Shaping a minibinder against a carbamoyl phosphate synthase domain

An arginine, long and positively charged, stands out on one helix of the target site. The target is the MGS-like domain of the carbamoyl phosphate synthase large chain from Thermotoga neapolitana, and its partner is a 91-residue minibinder. Every structure and binding outcome here comes from computation rather than experiment.

Target sequence: NPLPTEGAILATIADKDKRDAIPLLAHLADMGFEIYATKGTAKALQSHGVDVKVVPKVGEGRPDVIDLLEQGKISLVVITQSSDEPSLVAVSHGKDPFKVEGRRTVGYMIRTTALKRKIPYLTTVEALRAAVAAIRKMKRGSIVKVRKLTDTWKM

Starting binder: SILSFLLAIVALEYAYGQGEVFAEIIEDVSGENAKEIKKLLKDYIKQAKKTKKQVQKALKKNGDVDFSEKELKKSLKKLDKLREKILEKIN

The two are predicted to dock like this:
Amino acid sequence: NPLPTEGAILATIADKDKRDAIPLLAHLADMGFEIYATKGTAKALQSHGVDVKVVPKVGEGRPDVIDLLEQGKISLVVITQSSDEPSLVAVSHGKDPFKVEGRRTVGYMIRTTALKRKIPYLTTVEALRAAVAAIRKMKRGSIVKVRKLTDTWKM
Amino acid sequence: SILSFLLAIVALEYAYGQGEVFAEIIEDVSGENAKEIKKLLKDYIKQAKKTKKQVQKALKKNGDVDFSEKELKKSLKKLDKLREKILEKIN
Repeated sequence: NPLPTEGAILATIADKDKRDAIPLLAHLADMGFEIYATKGTAKALQSHGVDVKVVPKVGEGRPDVIDLLEQGKISLVVITQSSDEPSLVAVSHGKDPFKVEGRRTVGYMIRTTALKRKIPYLTTVEALRAAVAAIRKMKRGSIVKVRKLTDTWKM
Repeated sequence: SILSFLLAIVALEYAYGQGEVFAEIIEDVSGENAKEIKKLLKDYIKQAKKTKKQVQKALKKNGDVDFSEKELKKSLKKLDKLREKILEKIN
């Protein structure tokens, strides 16, 4: 599946990964992507000078990260957080929280929703680094081709 | 080309992430579908490991890459076909 070259990114980054991931997300913002992020990630991005739209986690208000994914606005998901957090997803979707499997965390819901919506998602900083490099090359190649065509016409 | 290699790394990471989701979902599936999905998932993981070895072998210490684009594309296509089969059985 080809990576997007434009659109919006939903990001939720574990604290341990922020040092490496935030500059990479900043590069994507510089390339023209809109950045949506959960509160902690958004604060880190804002401190890095990135314009970002804050999105609630599941259970912290609506429209939340799941609602955003289902609206079809997100082109790429970057999620490095653990899936060990207790799940409020079962309650918000009418399921008994005492019978919810421990694997149905917020992270699980983000990944399963992205999968169902065919939205690519990246779960490691290594993948994010490779994606940034790939997108940069795709966009640079596109820009060069356009300039060559216009140079021919103007010369 | 370096772009093809970078895209393969991203595709492989995405494939591993999908494998993790499939493994989590399969614990909620029982009966005949669970057996069939487990077999497909085993094949998917095996192919993903094979493809990872191809990518690792292609990457040299100096950052240069040496790989068959045809063979890597074929491996990624096998992963995609297995992914589609799993998705059909889950739905």

Each step makes one or two substitutions in the incumbent, the best binder so far.

True or false: Val10Lys with Glu13His weakens predicted binding? True, and the starting design stays. On the binder's first helix, a nonpolar residue gains a charge and an acidic one loses its own. Neither design can be placed reliably on the target, so contacts offer no explanation.

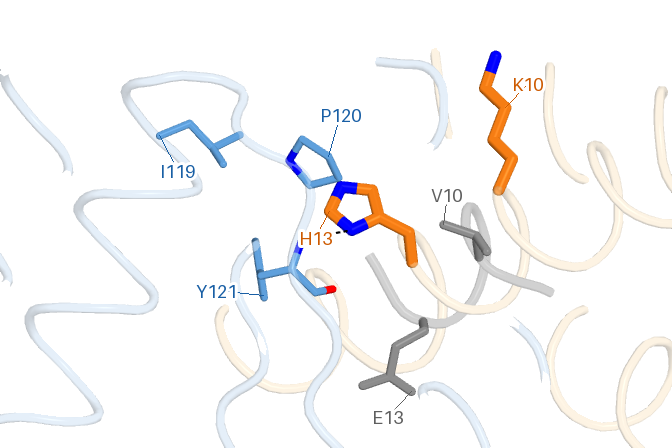
Val10Lys and Glu13His near target Ile119, Pro120 and Tyr121, with the old binder overlaid on the new pose, old side chains gray, new ones orange and target residues blue. Each close-up shows one of several predicted models, with close polar atoms joined by dashes; the text goes by what most predictions agree on, which may be fewer bonds.

Does Glu13Asn improve complementarity with the target? No, predicted binding is about the same, and the incumbent stays. Exchanging the acid for a shorter, neutral amide leaves the binder's placement uncertain.

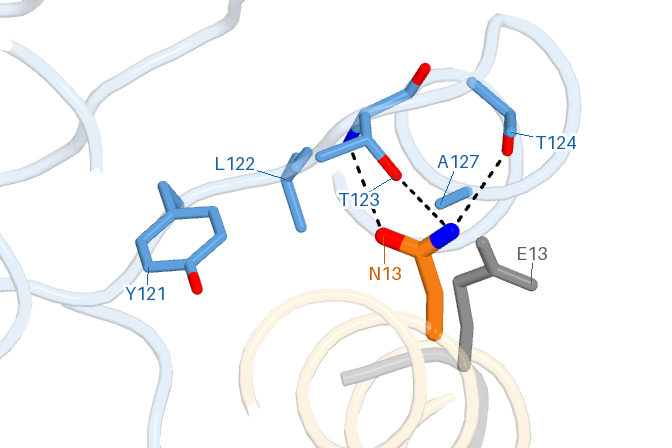
Glu13Asn beside target Thr123, Thr124 and Ala127.

Should Val21Lys be considered a gain-of-binding variant? No, it is predicted to lose binding and is dropped. A long, charged side chain replaces a compact, nonpolar one farther along the first helix, with no dependable pose to explain the loss.

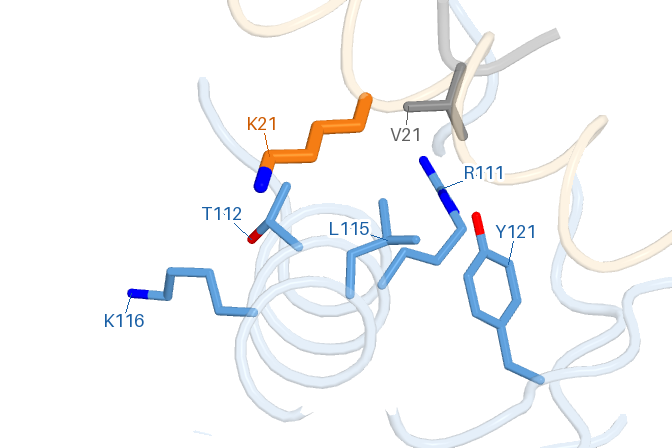
Val21Lys near target Arg111, Leu115 and Lys116.

Which direction does affinity move with Leu7Gln and Val10Ile? Downward in the prediction, so neither is kept. The first helix becomes more polar at one position and bulkier at another, but its contacts remain unresolved.

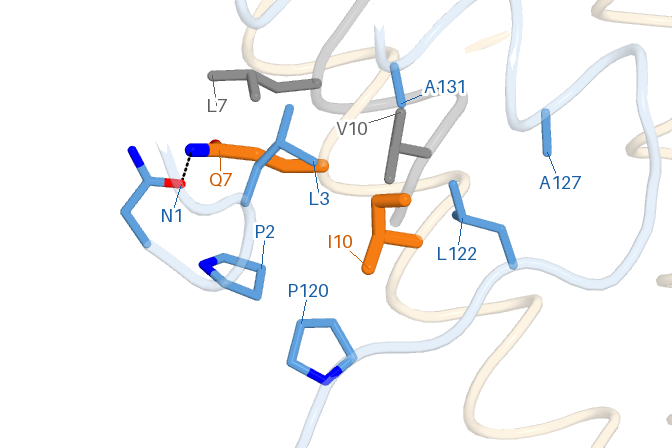
Leu7Gln and Val10Ile near target Leu3, Leu122 and Ala131.

True or false: Val10Ile alone makes a weaker binder? True, as modelled, and valine stays. One extra carbon is enough to do harm, although the pose is too uncertain to show how.

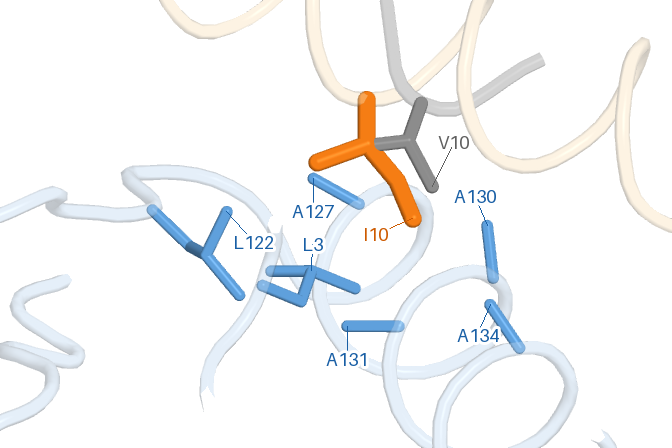
Val10Ile among target Leu3, Leu122, Ala130 and Ala131.

Does Ile25Met improve the fit at the interface? No, computed binding hardly changes, and isoleucine stays. A flexible side chain replaces a branched one on the first helix, and the binder still has no settled position.

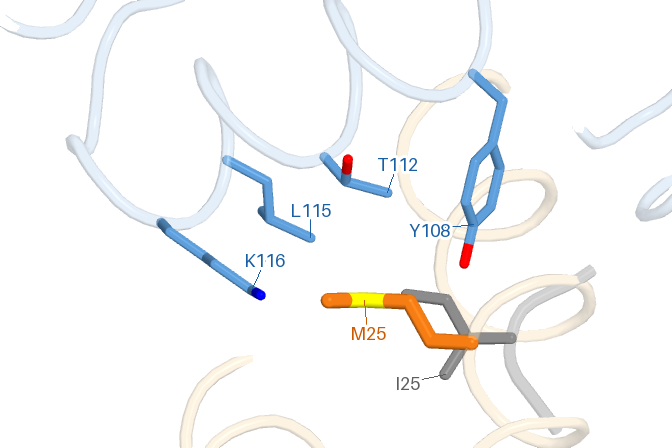
Ile25Met in overlay, near target Tyr108, Thr112 and Leu115.

Should Tyr14Met count as a gain-of-binding variant? Yes, the predicted gain is large, and it becomes the incumbent. The binder now has a credible pose, with Met14 on its first helix resting against target Pro2, Pro120 and Leu122. Slender, flexible methionine probably fits this nonpolar loop surface better than a rigid ring bearing a hydroxyl.

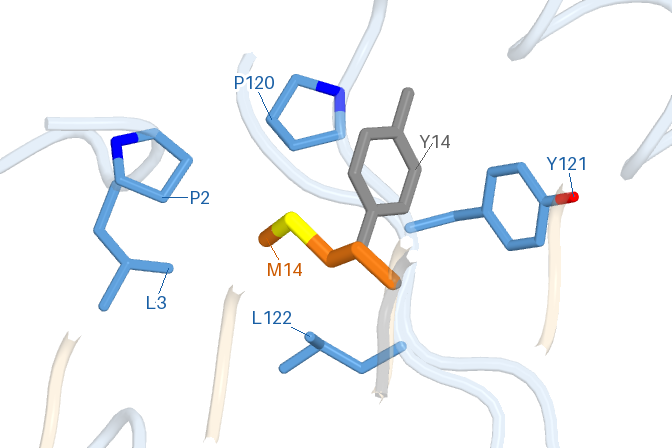
Tyr14Met in overlay, near target Pro2, Pro120 and Leu122.

Which way does affinity move with Glu13Lys? Essentially nowhere in the prediction, so the incumbent holds. Glutamate touches target Ala127, while lysine keeps that contact and forms a salt bridge with target Glu126. As the pose shifts, binder Val21 reaches target Tyr121 and binder Ile9 leaves target Ala130. The gains and losses may cancel.

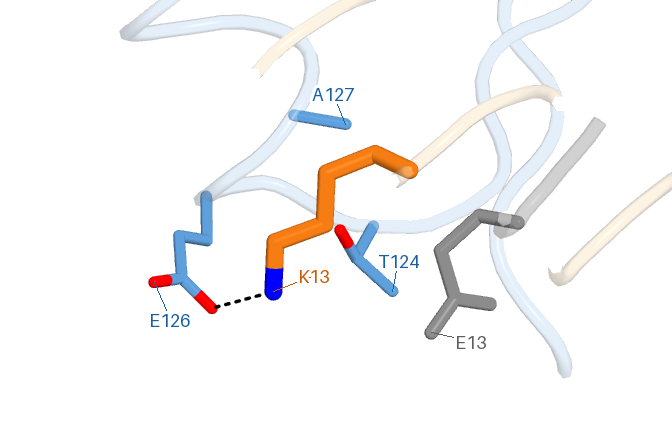
Glu13Lys beside target Thr124, Glu126 and Ala127.

True or false: Val21Thr weakens binding? False, predicted binding becomes far stronger, and the substitution joins Met14 in the incumbent. Like valine, threonine lies against target Arg111, Thr112 and Leu115, but it adds hydrogen bonds to target Arg111 and Tyr121. It seems to satisfy polar neighbors while filling much the same space. The pose also shifts, bringing binder Leu7 to target Asn1 and binder Leu12 to target Met155. Binder Glu13 gains a hydrogen bond to target Trp153, while binder Ile2 leaves target Lys137.

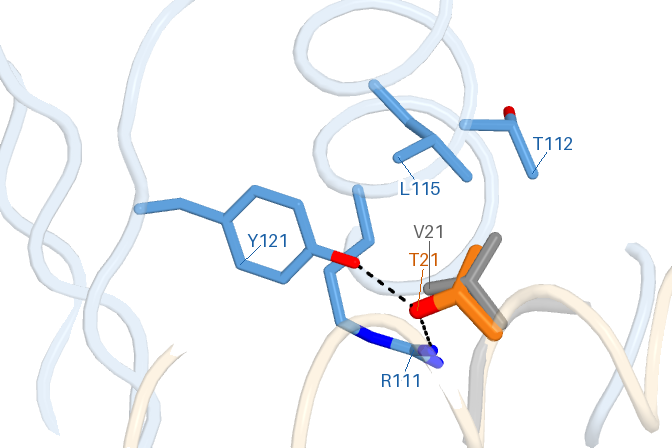
Val21Thr in overlay, with target Arg111, Thr112, Leu115 and Tyr121.

Do Met14Tyr and Thr21Glu improve complementarity? No, modelled binding worsens greatly, and both are discarded. In a different pose, binder Tyr14 trades the methionine's proline and leucine patch for target Leu115 and Lys118, hydrogen bonding to the target backbone at Lys118 and Ile119. Binder Glu21 touches only target Leu115, without the threonine's hydrogen bonds. Two favorable residues go at once, so the blame cannot be divided.

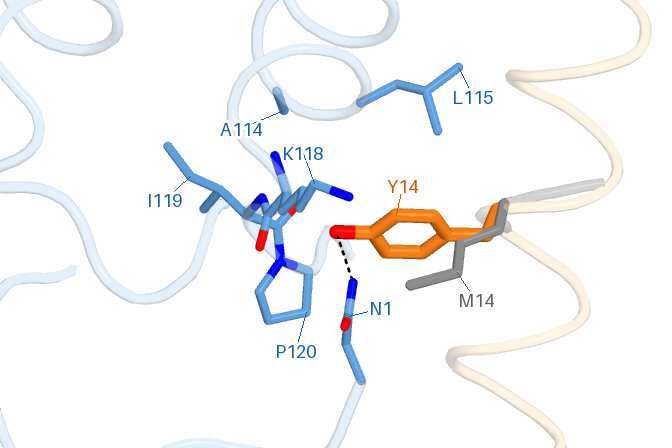
Met14Tyr in overlay, near target Leu115, Lys118 and Ile119.

Should Leu59Asp be considered a gain-of-binding variant? No, it loses predicted binding, and leucine stays. From a binder loop, leucine leans on target Thr150 and Trp153, whereas aspartate finds no lasting partner. A short acid is probably a poor match for the tryptophan ring. The pose shifts too, separating binder Ile2, Leu6 and Ile9 from target Val146, Leu149 and Trp153, respectively.

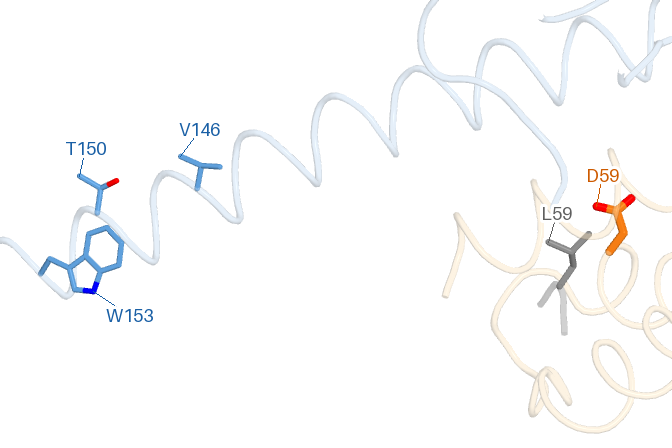
Leu59Asp near target Val146, Thr150 and Trp153.

Which direction does affinity take with Glu24Gln and Gly63Ile? Steeply downward, as computed, and the incumbent holds. Binder Glu24, on the first helix, has a salt bridge with target Arg111, a backbone hydrogen bond with target Arg103 and contact with target Tyr108. Glutamine touches target Pro86 and Tyr108 but offers target Arg111 only a hydrogen bond. In the binder loop, Gly63 grazes target Val146, Arg147 and Thr150, while isoleucine holds no consistent contact. Contacts at the start of the first helix also rearrange as the pose shifts. The lost charge pair may matter, but neither substitution is tested alone.

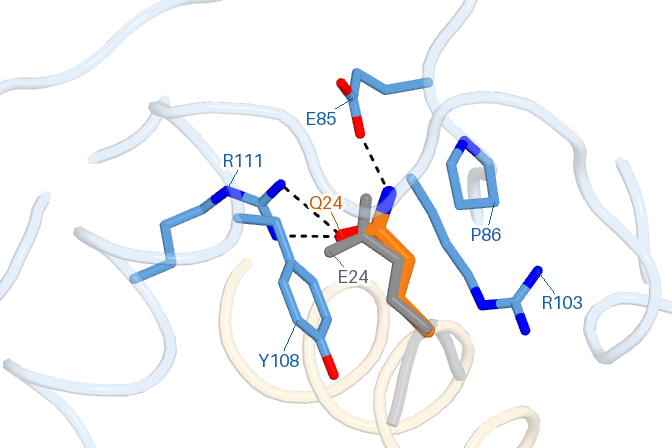
Glu24Gln in overlay, with target Pro86, Arg103, Tyr108 and Arg111.

True or false: Val10Met makes a weaker binder? True, it is predicted to be far weaker and is dropped. Valine nestles against target Leu3, Ala130 and Ala131, and methionine exchanges the Ala130 contact for target Leu122. Binder Leu12 and Glu13 lose target Met155, although binder Ile2 gains target Lys137. Together with the isoleucine result, this suggests little room for anything larger than valine.

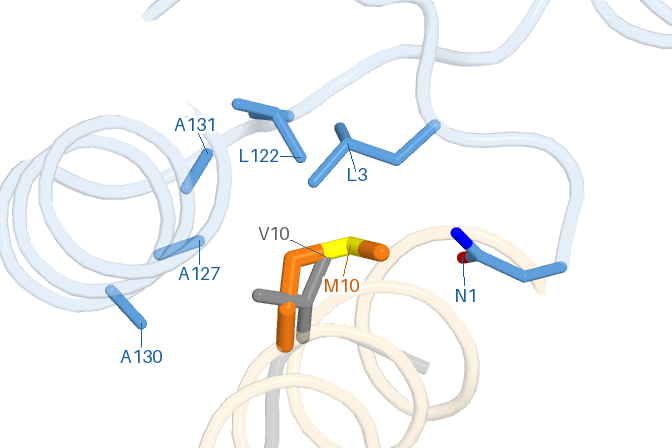
Val10Met among target Leu3, Leu122, Ala130 and Ala131.

Does Glu13Asp improve the match with the target? No, predicted binding worsens, and the incumbent stays. Glutamate touches target Ala127 and Met155 and hydrogen bonds to target Trp153. The shorter aspartate keeps the alanine contact but bonds to target Thr123 and Thr124 instead. In the shifted pose, binder Ile2 and Leu6 change partners and binder Ile9 leaves target Trp153. The new hydrogen bonds apparently fail to repay these changes.

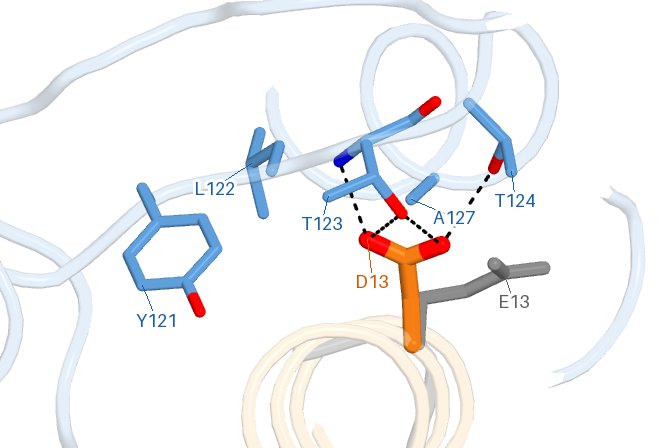
Glu13Asp in overlay, beside target Thr123, Thr124 and Ala127.

Should Glu13Lys with Ile90Leu count as a gain-of-binding variant? Yes, it gains predicted binding and becomes the incumbent. Lysine lies against target Glu126 and Ala127, giving up the glutamate's links to target Trp153 and Met155. On the binder's third helix, Ile90 only brushes target Lys116, whereas leucine settles on target Phe98, joined by binder Ile25 and Leu87. Binder Ile2, Leu7 and Ile9 lose target Val146, Asn1 and Trp153, respectively. The nonpolar cluster around the phenylalanine may explain the gain. However, Glu13Lys is tested alone only on an earlier incumbent, so neither substitution can claim the credit.

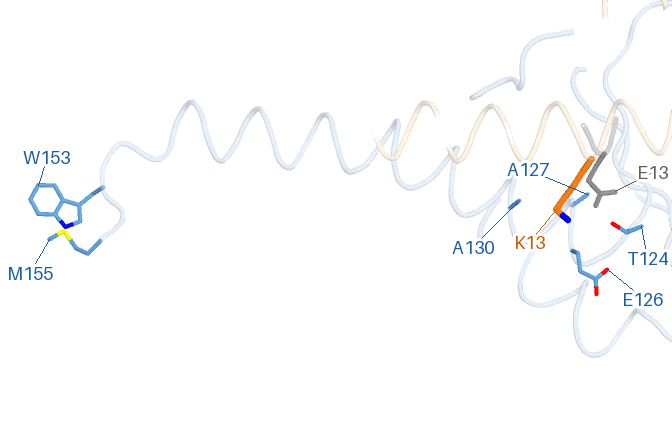
Glu13Lys with target Glu126, Ala127, Trp153 and Met155.

The best design overall carries Glu13Lys, Tyr14Met, Val21Thr and Ile90Leu. It is predicted to bind far better than the start, with a confidently modelled interface.

Final binder: SILSFLLAIVALKMAYGQGETFAEIIEDVSGENAKEIKKLLKDYIKQAKKTKKQVQKALKKNGDVDFSEKELKKSLKKLDKLREKILEKLN

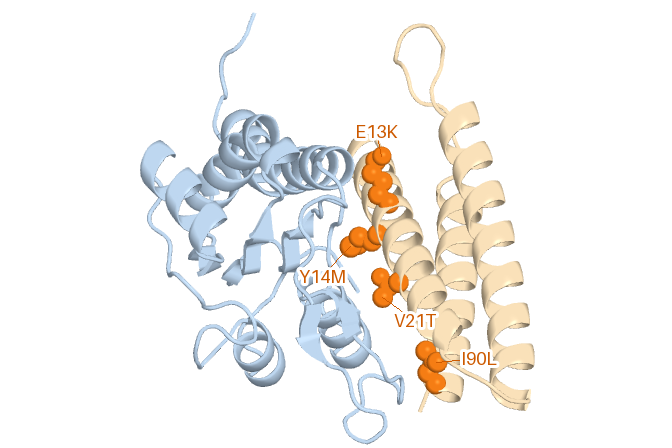
The final complex, with the target pale blue, the binder pale orange and side chains that differ from the start as orange spheres.

What does this target want from a binder? The predictions favor a first helix that lays nonpolar side chains along it: compact Val10 against target Leu3, Ala130 and Ala131, and flexible Met14 against target Pro120 and Leu122. Around target Arg111 they favor polar partners, with binder Thr21 hydrogen bonding to it and to target Tyr121, and binder Glu24 supplying a negative charge.

In the best model, binder Leu3, Leu6 and Leu7 extend the nonpolar face, and binder Ile25, Leu87 and Leu90 gather on target Phe98. Binder Asp28 and Glu84 form salt bridges with target Arg104 and Lys118, respectively. Binder position 13 accepts a long side chain of either charge.

On the binder, the predictions disfavor extra bulk at position 10, tyrosine at 14, lysine at 21 and aspartate at 13 or 59. Glutamate at 21, glutamine at 24 and isoleucine at 63 are also suspect, though each appears only alongside another substitution.